# An antibody Fv against a dynein light chain

The binder, an antibody Fv, covers a largely helical surface of a dynein light chain from Mirini, where exposed hydrophobic side chains lie among charged and polar ones. Every structure described here is a model, and each gain, loss or unchanged outcome is calculated rather than measured.

Target sequence: MSFSAPPEKSETSVKEELAADTQDPSVTQFQEAQITVTAEEVVEIIKRSILFGINEEEVYCPEKLTKWCTNITEECIQRLADLKKPFKYIVFCDVGQNFGNGIHHTLTTYWDRLKDRVFTQAWTNQTIIAIVTVIAVCTEITRDTMM

Starting design: VH: QVQLQESGAELVRPGASVKLSCKASGYDFTLYHINWVKQRPGQGLEWIGNIRPRRGEANYNQKFKDKATLTVDKSSNTAYIQLSSPTSEDSAVYYCTRPSFDSPYWGQGTTLTVSA VL: DIQLTQSPALMSASPGEKVTMTCSASSSIVDAYWYQQKPRSSPKPWIYLASKRISGVPARFSGSGSGTSYSLTISSMEAEDAATYYCQQINPSSSTFGGGTKLELK

The predicted pose of the binder on its target:
Amino acid sequence: MSFSAPPEKSETSVKEELAADTQDPSVTQFQEAQITVTAEEVVEIIKRSILFGINEEEVYCPEKLTKWCTNITEECIQRLADLKKPFKYIVFCDVGQNFGNGIHHTLTTYWDRLKDRVFTQAWTNQTIIAIVTVIAVCTEITRDTMM
Amino acid sequence: QVQLQESGAELVRPGASVKLSCKASGYDFTLYHINWVKQRPGQGLEWIGNIRPRRGEANYNQKFKDKATLTVDKSSNTAYIQLSSPTSEDSAVYYCTRPSFDSPYWGQGTTLTVSA
Amino acid sequence: DIQLTQSPALMSASPGEKVTMTCSASSSIVDAYWYQQKPRSSPKPWIYLASKRISGVPARFSGSGSGTSYSLTISSMEAEDAATYYCQQINPSSSTFGGGTKLELK
Repeated sequence: MSFSAPPEKSETSVKEELAADTQDPSVTQFQEAQITVTAEEVVEIIKRSILFGINEEEVYCPEKLTKWCTNITEECIQRLADLKKPFKYIVFCDVGQNFGNGIHHTLTTYWDRLKDRVFTQAWTNQTIIAIVTVIAVCTEITRDTMM
Repeated sequence: QVQLQESGAELVRPGASVKLSCKASGYDFTLYHINWVKQRPGQGLEWIGNIRPRRGEANYNQKFKDKATLTVDKSSNTAYIQLSSPTSEDSAVYYCTRPSFDSPYWGQGTTLTVSA
Repeated sequence: DIQLTQSPALMSASPGEKVTMTCSASSSIVDAYWYQQKPRSSPKPWIYLASKRISGVPARFSGSGSGTSYSLTISSMEAEDAATYYCQQINPSSSTFGGGTKLELK
């Protein structure tokens, strides 16, 4: 069993430029600490959700695809909700047969680059590839409502 | 806070169907499974089944397929287990549980006694 | 279905002793979950994801294992640790508990 993140594409270059802008320490860091999800916690949730939905010893079976995807995405959403953070989540799960030919996965967004996040994990065994993407969009405007 | 409030102790005659309840609060009821677990006096834990409240889809331990029926009422955030044709073998504590990654919740248990 | 076999079924330990109990699965599982149950009380969640302690569980408890073999260890027995311990596995449409290990204070 192995886990990997697919390489990020064009957005990665933009994110590196945007990440440099997040070095404004007083406002951006305080807001991100209050309203962000960390990669560590979301990646762990994704990995556990995949292992929950697909037994490591499973062989690719077209008849099971819907059940695998449903089990993974629903488990992932449940665990993300347990974080109790001010986010809306979208979880994509793509499962395909592992032919060794590879899959290229790309996502482009127009959103709040300081608060909104995307996380991707790929999982493979000898016959199966699963890719799970979590999009987390912050809904919090709490600093204004405290006034 | 998450709470699973189970119905009170029941005393029933053999053969009289019984329905136990588990009222959930403090979280989105439709997001999580509800599991039911049986424990006879002095014995271990047995998983009866689970149910997905969003779709009402239930899965059962083979041992309990002809004994237990799991249902939910989404409007009242309540899960139910109905036991058909109870016998003395069904006298036990019945727990409802909400599984979670790192904070599962267990109800306090409902004691069912099936009289002689 | 996956069967979980706990060993030993019954054991005793004196205060300060190291205690180890096992949970074996009939086929590979992702993780084991552990519960502590004292007489006349409901089971309490204890260890999740094979090795992580539920909040409030003393640091002397640890879990380990993978695949088909899992264990729960108490580094130094205390009187309050006398209880029955159950392991559990969870799949999306099924779950199994082990038969339990009763730990008594010697």

Numbering is sequential along each chain, and binder residues are marked VH or VL. On the target, one helix presents R48, L51 and F52, with N55 in the following loop. Another runs from K67 past E74 and Q78 to D82, followed by K84 in a loop. Each variant is compared with its parent, the best design up to that point.

## The surface around target F52

With H to L at VH position 33, N to K at VL position 91 and P to L at VL position 92, predicted affinity increases. VH H33 has no lasting contact, whereas the leucine rests against target F52, as VL I90 now does too. VL K91 only grazes target L51 and F52, much as the asparagine grazes F52.

VL P92 lies against target F52 and N71. Its replacement meets target I54 and N55 and hydrogen bonds, backbone to backbone, with L51 and F52. Leucine has the backbone NH that proline lacks, which may help, although no single mutation can take the credit. All three are carried forward.

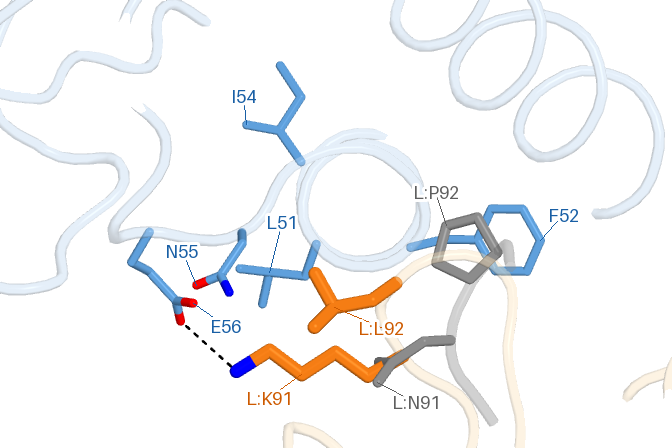
VL P92L and N91K near target L51, F52, I54 and N55, with the old binder laid onto the new pose; old side chains are gray, new ones orange and target residues blue. The close-ups each come from a single predicted structure, whose polar contacts are dashed; the text goes by what most predictions agree on, which may be fewer bonds.

## The helix from target T70 to D82

Changing R to Y at VH position 55 and P to L at VH position 99 makes predicted affinity far lower. In the parent, VH R55 lies along target T70 and forms a salt bridge with E74, while VH P99 just brushes target Q78. The variant cannot be placed reliably, so its contacts are unknown. Loss of the charge pair is one possible cause.

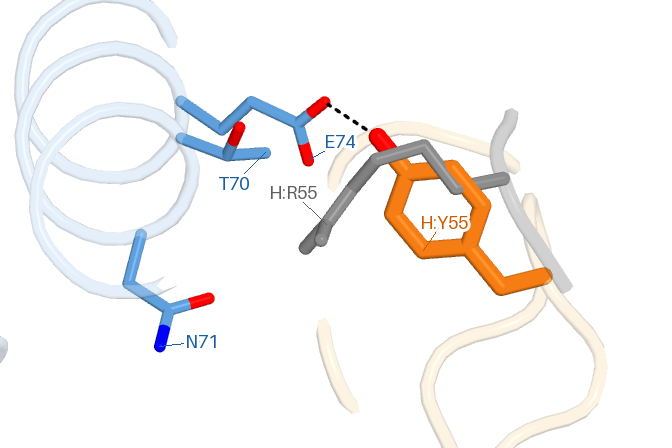
VH R55Y with target T70, N71 and E74.

The variant with L to W at VH position 31, S to Q at VH position 100 and S to Q at VL position 93 is predicted to bind much more weakly. In the parent, VH L31 sits against target I77 and Q78, VH S100 hydrogen bonds to target D82, and VL S93 to target F52 and N71. Every replacement is larger and may crowd the interface, but the modelled placement is too uncertain to tell.

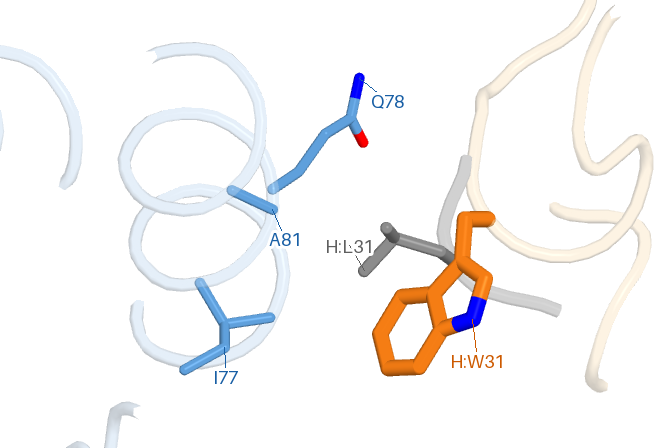
VH L31W with target I77, Q78 and A81.

For F to Q at VH position 101, computed binding goes up. The phenylalanine in CDR-H3 leans on target D82 and hydrogen bonds to it through the backbone, while the glutamine hydrogen bonds to target R79. A polar amide plausibly suits these charged neighbors better than an aromatic ring. This variant becomes the parent.

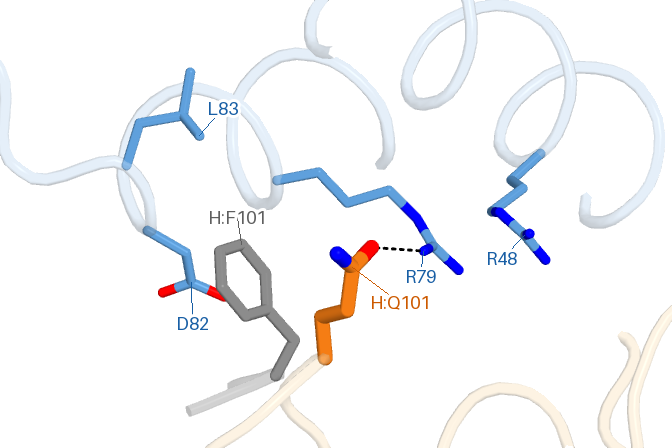
VH F101Q with target R48, R79, D82 and L83.

Predicted affinity decreases sharply with N to S at VH position 59 and S to N at VH position 100. Position 59 gives up only a marginal contact with target K67, while position 100 switches its hydrogen bond from target D82 to K84. New contacts form with target Q78 and D82, but VH L33 and VL L92 lose their packing with target F52, and VH L31 with Q78. This suggests an unfavorable shift across the interface.

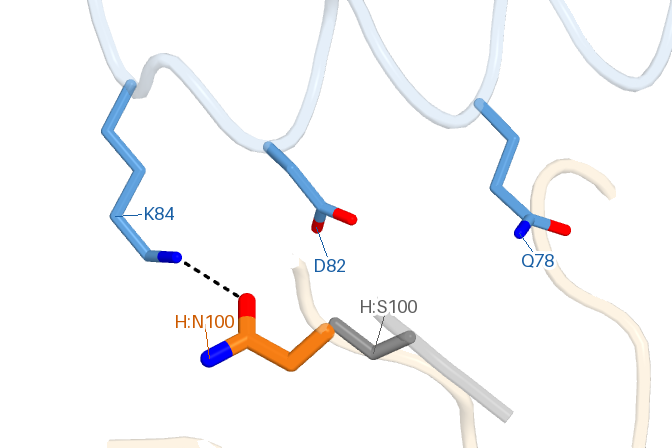
VH S100N with target Q78, D82 and K84.

After R to W at VH position 52, the design is predicted to bind more weakly. Both side chains lie against target E74, but only arginine forms a salt bridge with it. This acidic part of the helix appears to favor positive charge over aromatic bulk.

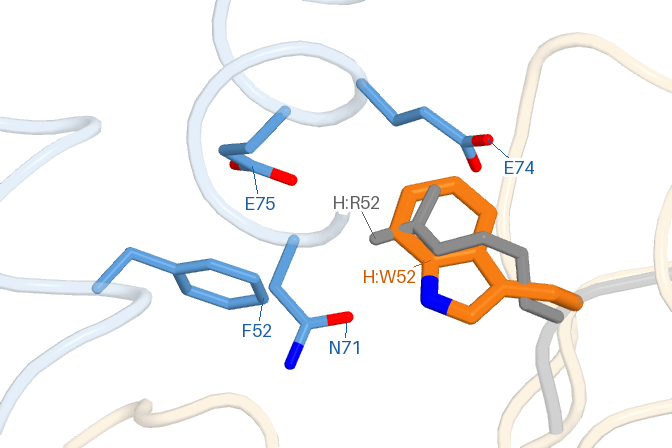
VH R52W with target F52, N71, E74 and E75.

Combining L to I at VH position 31 with I to S at VL position 90 gives a variant predicted to bind more tightly. VH I31 keeps the leucine's contact with target I77 but not Q78, and VL S90 only skims target F52, where isoleucine fits closely. Meanwhile, VH R52 gains a salt bridge with target E75, and both it and the VH L33 backbone hydrogen bond to target Q78. The benefit may therefore be indirect. Both mutations are retained.

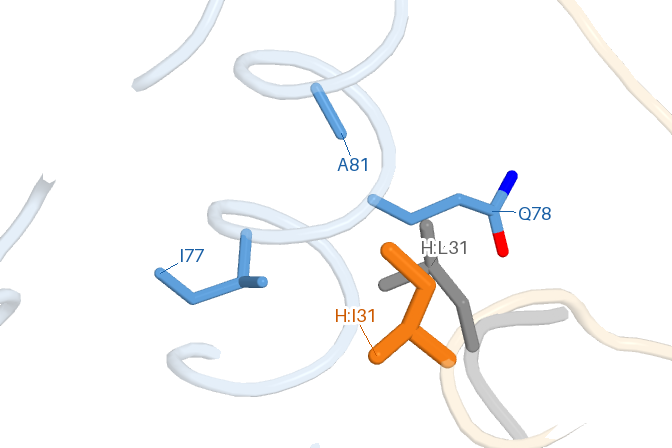
VH L31I with target I77, Q78 and A81.

## CDR-H3 and the end of the helix

Predicted affinity is lower with P to G at VH position 99. Either residue makes only glancing contact with target Q78, and the variant even adds a salt bridge from VH R98 to target D82 and a hydrogen bond from VH Q101 to target R79. The contacts do not explain the decrease, which may reflect a loop that is more flexible without proline.

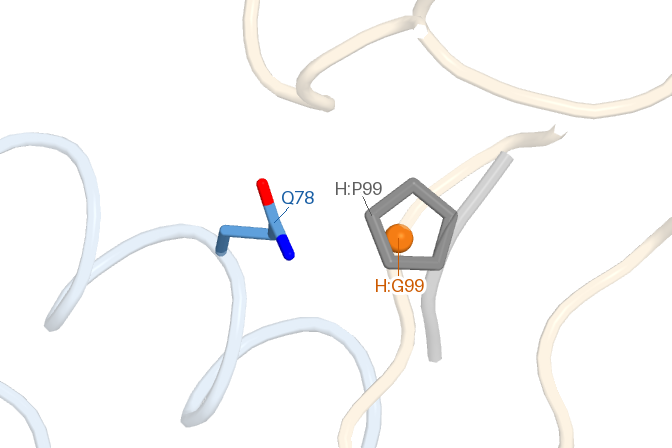
VH P99G with target Q78.

When P to G at VH position 99 is joined by S to G at VH position 103, computed binding goes down steeply. VH G99 grazes target D82 instead of Q78, and the same VH R98 and Q101 contacts appear. However, position 103 loses its hydrogen bond to target K84, and VH I31 leaves target I77. The larger drop suggests that the serine contributes, through its hydrogen bond or by limiting flexibility.

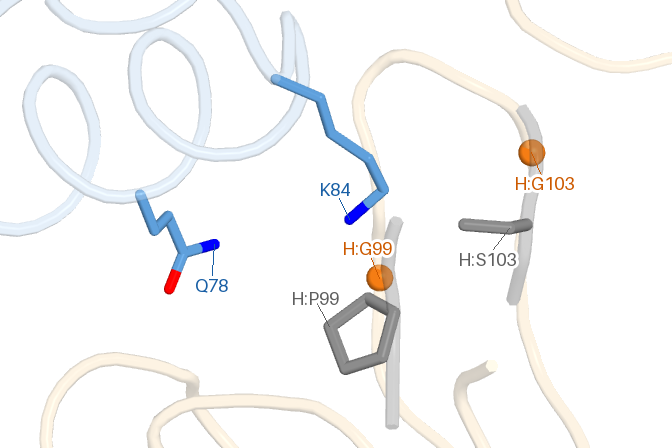
VH P99G and S103G with target Q78 and K84.

D to Y at VH position 102 leaves predicted affinity about the same. A salt bridge with target K84 gives way to ring contacts with target D82 and L83, and VH Q101 engages target R79. These changes seem to offset one another, and the parent is kept.

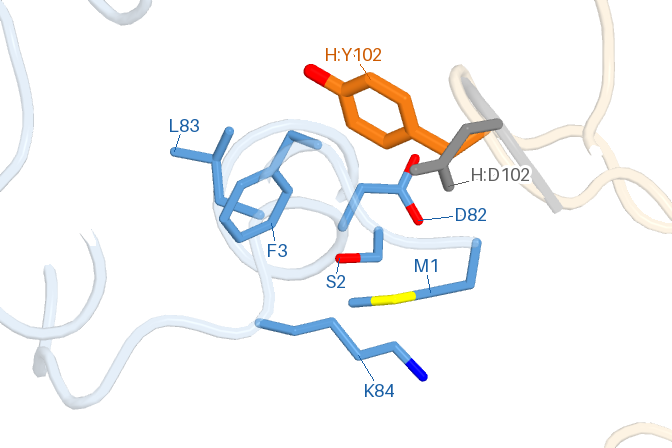
VH D102Y with target M1, S2, F3, D82, L83 and K84.

With P to G at VH position 99 and I to V at VL position 29, predicted affinity decreases. Position 99 remains at the fringe of target Q78, and neither VL residue makes lasting target contact. Salt bridges form from VH E57 to target K67 and VH R98 to target D82, but VH I31 loses target I77 and VH Y32 its hydrogen bond to D82. The glycine, unfavorable alone, could account for the result.

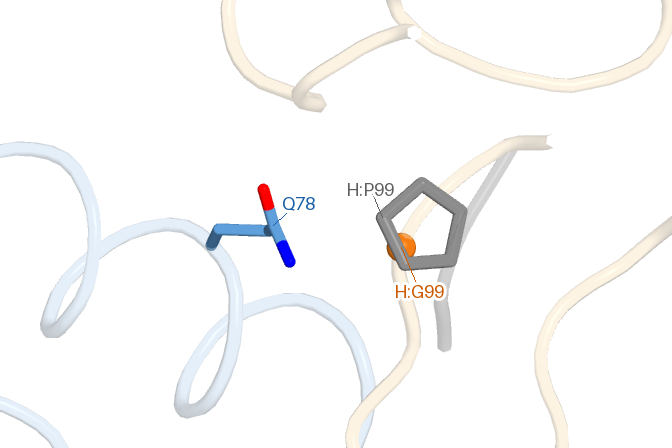
VH P99G with target Q78.

## CDR-L3 and CDR-H2 along target K67 to E74

Computed binding is essentially unchanged by S to D at VL position 93. In this parent the serine has no persistent target contact, and aspartate only just reaches target K67, apparently too loosely to benefit from the opposite charge. The serine stays.

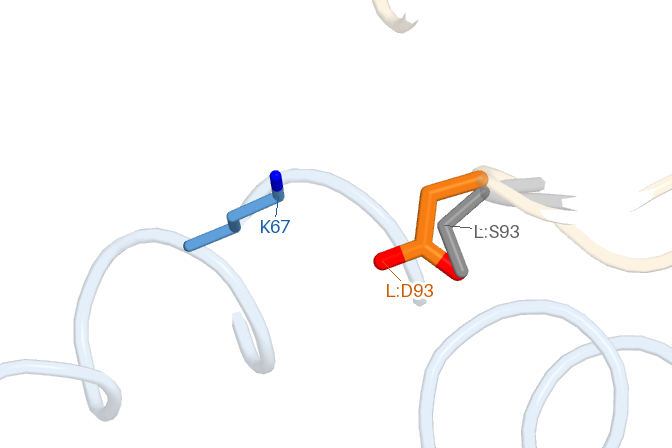
VL S93D with target K67.

The variant carrying R to S at VH position 55 and S to M at VL position 90 is predicted to bind more weakly. The short VH serine loses the arginine's contact with target T70 and salt bridge with E74, while VL M90, like the serine it replaces, only brushes target F52. VH R54 takes up target E74, but the VH R52 and L33 bonds to target E75 and Q78 disappear. Removing the arginine is a plausible cause, though it is not isolated.

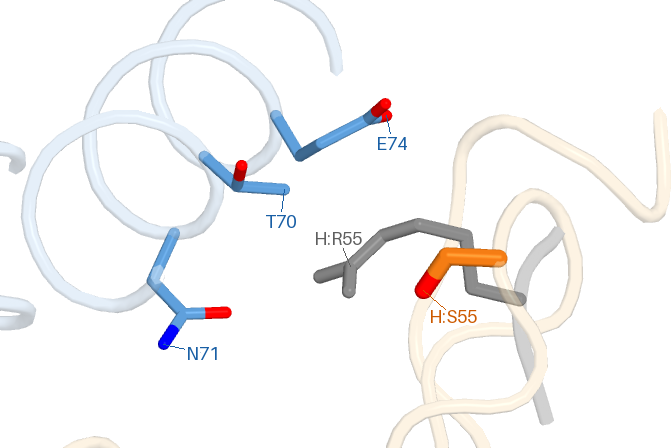
VH R55S with target T70, N71 and E74.

For R to T at VH position 54 together with L to Y at VL position 92, computed binding goes down. Position 54 is marginal to target E74 either way. VL Y92 keeps the leucine's contacts with target F52 and N71, reaches K67 and adds a hydrogen bond to N71. VH E57 also pairs with target K67, but VH L33 and R52 lose their hydrogen bonds to target Q78, which may outweigh these gains.

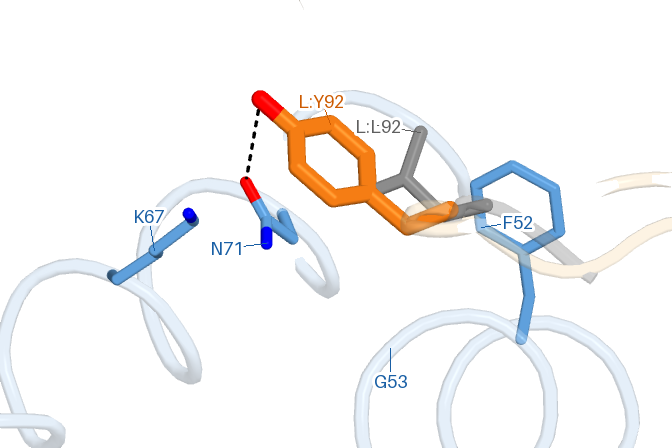
VL L92Y with target F52, G53, K67 and N71.

## What the target favors

The best design carries VH L31I, H33L and F101Q with VL I90S, N91K and P92L. Its predicted affinity is far higher than that of the starting design, and its interface is modelled with confidence.

Final design: VH: QVQLQESGAELVRPGASVKLSCKASGYDFTIYLINWVKQRPGQGLEWIGNIRPRRGEANYNQKFKDKATLTVDKSSNTAYIQLSSPTSEDSAVYYCTRPSQDSPYWGQGTTLTVSA VL: DIQLTQSPALMSASPGEKVTMTCSASSSIVDAYWYQQKPRSSPKPWIYLASKRISGVPARFSGSGSGTSYSLTISSMEAEDAATYYCQQSKLSSSTFGGGTKLELK

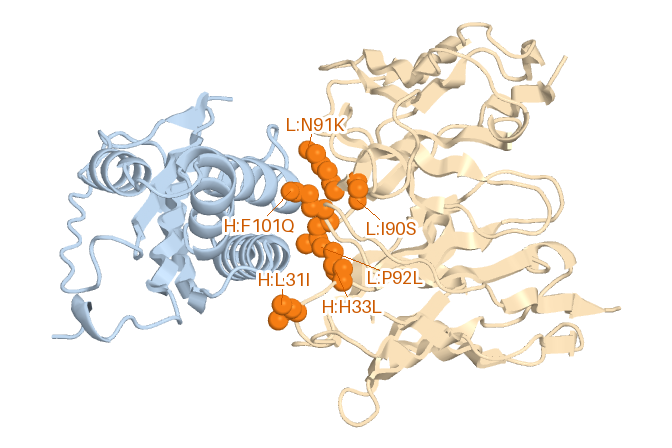
The whole final complex, with the target pale blue, the binder pale orange and side chains that differ from the start as orange spheres.

The predictions favor aliphatic side chains at the hydrophobic sites: VH L33 and VL L92 on target F52, and VH I31 on target I77. Nearby, VL V30 covers target L51, VL D31 pairs with target R48, and VL K91 hydrogen bonds to target N55. Target E74 and E75 favor long, positive side chains at VH 52 and 55, with VH R52 and the L33 backbone also holding target Q78.

Around target D82 and K84, the models favor hydrogen-bonding residues: VH Y32, S100, Q101 and S103. VH 102 tolerates aspartate or tyrosine, and VL 93 serine or aspartate. The predictions argue against glycine at VH 99 and tryptophan at VH 52. Replacing VH R55 or enlarging VH S100 also looks unfavorable, although those mutations appear only in combination with others.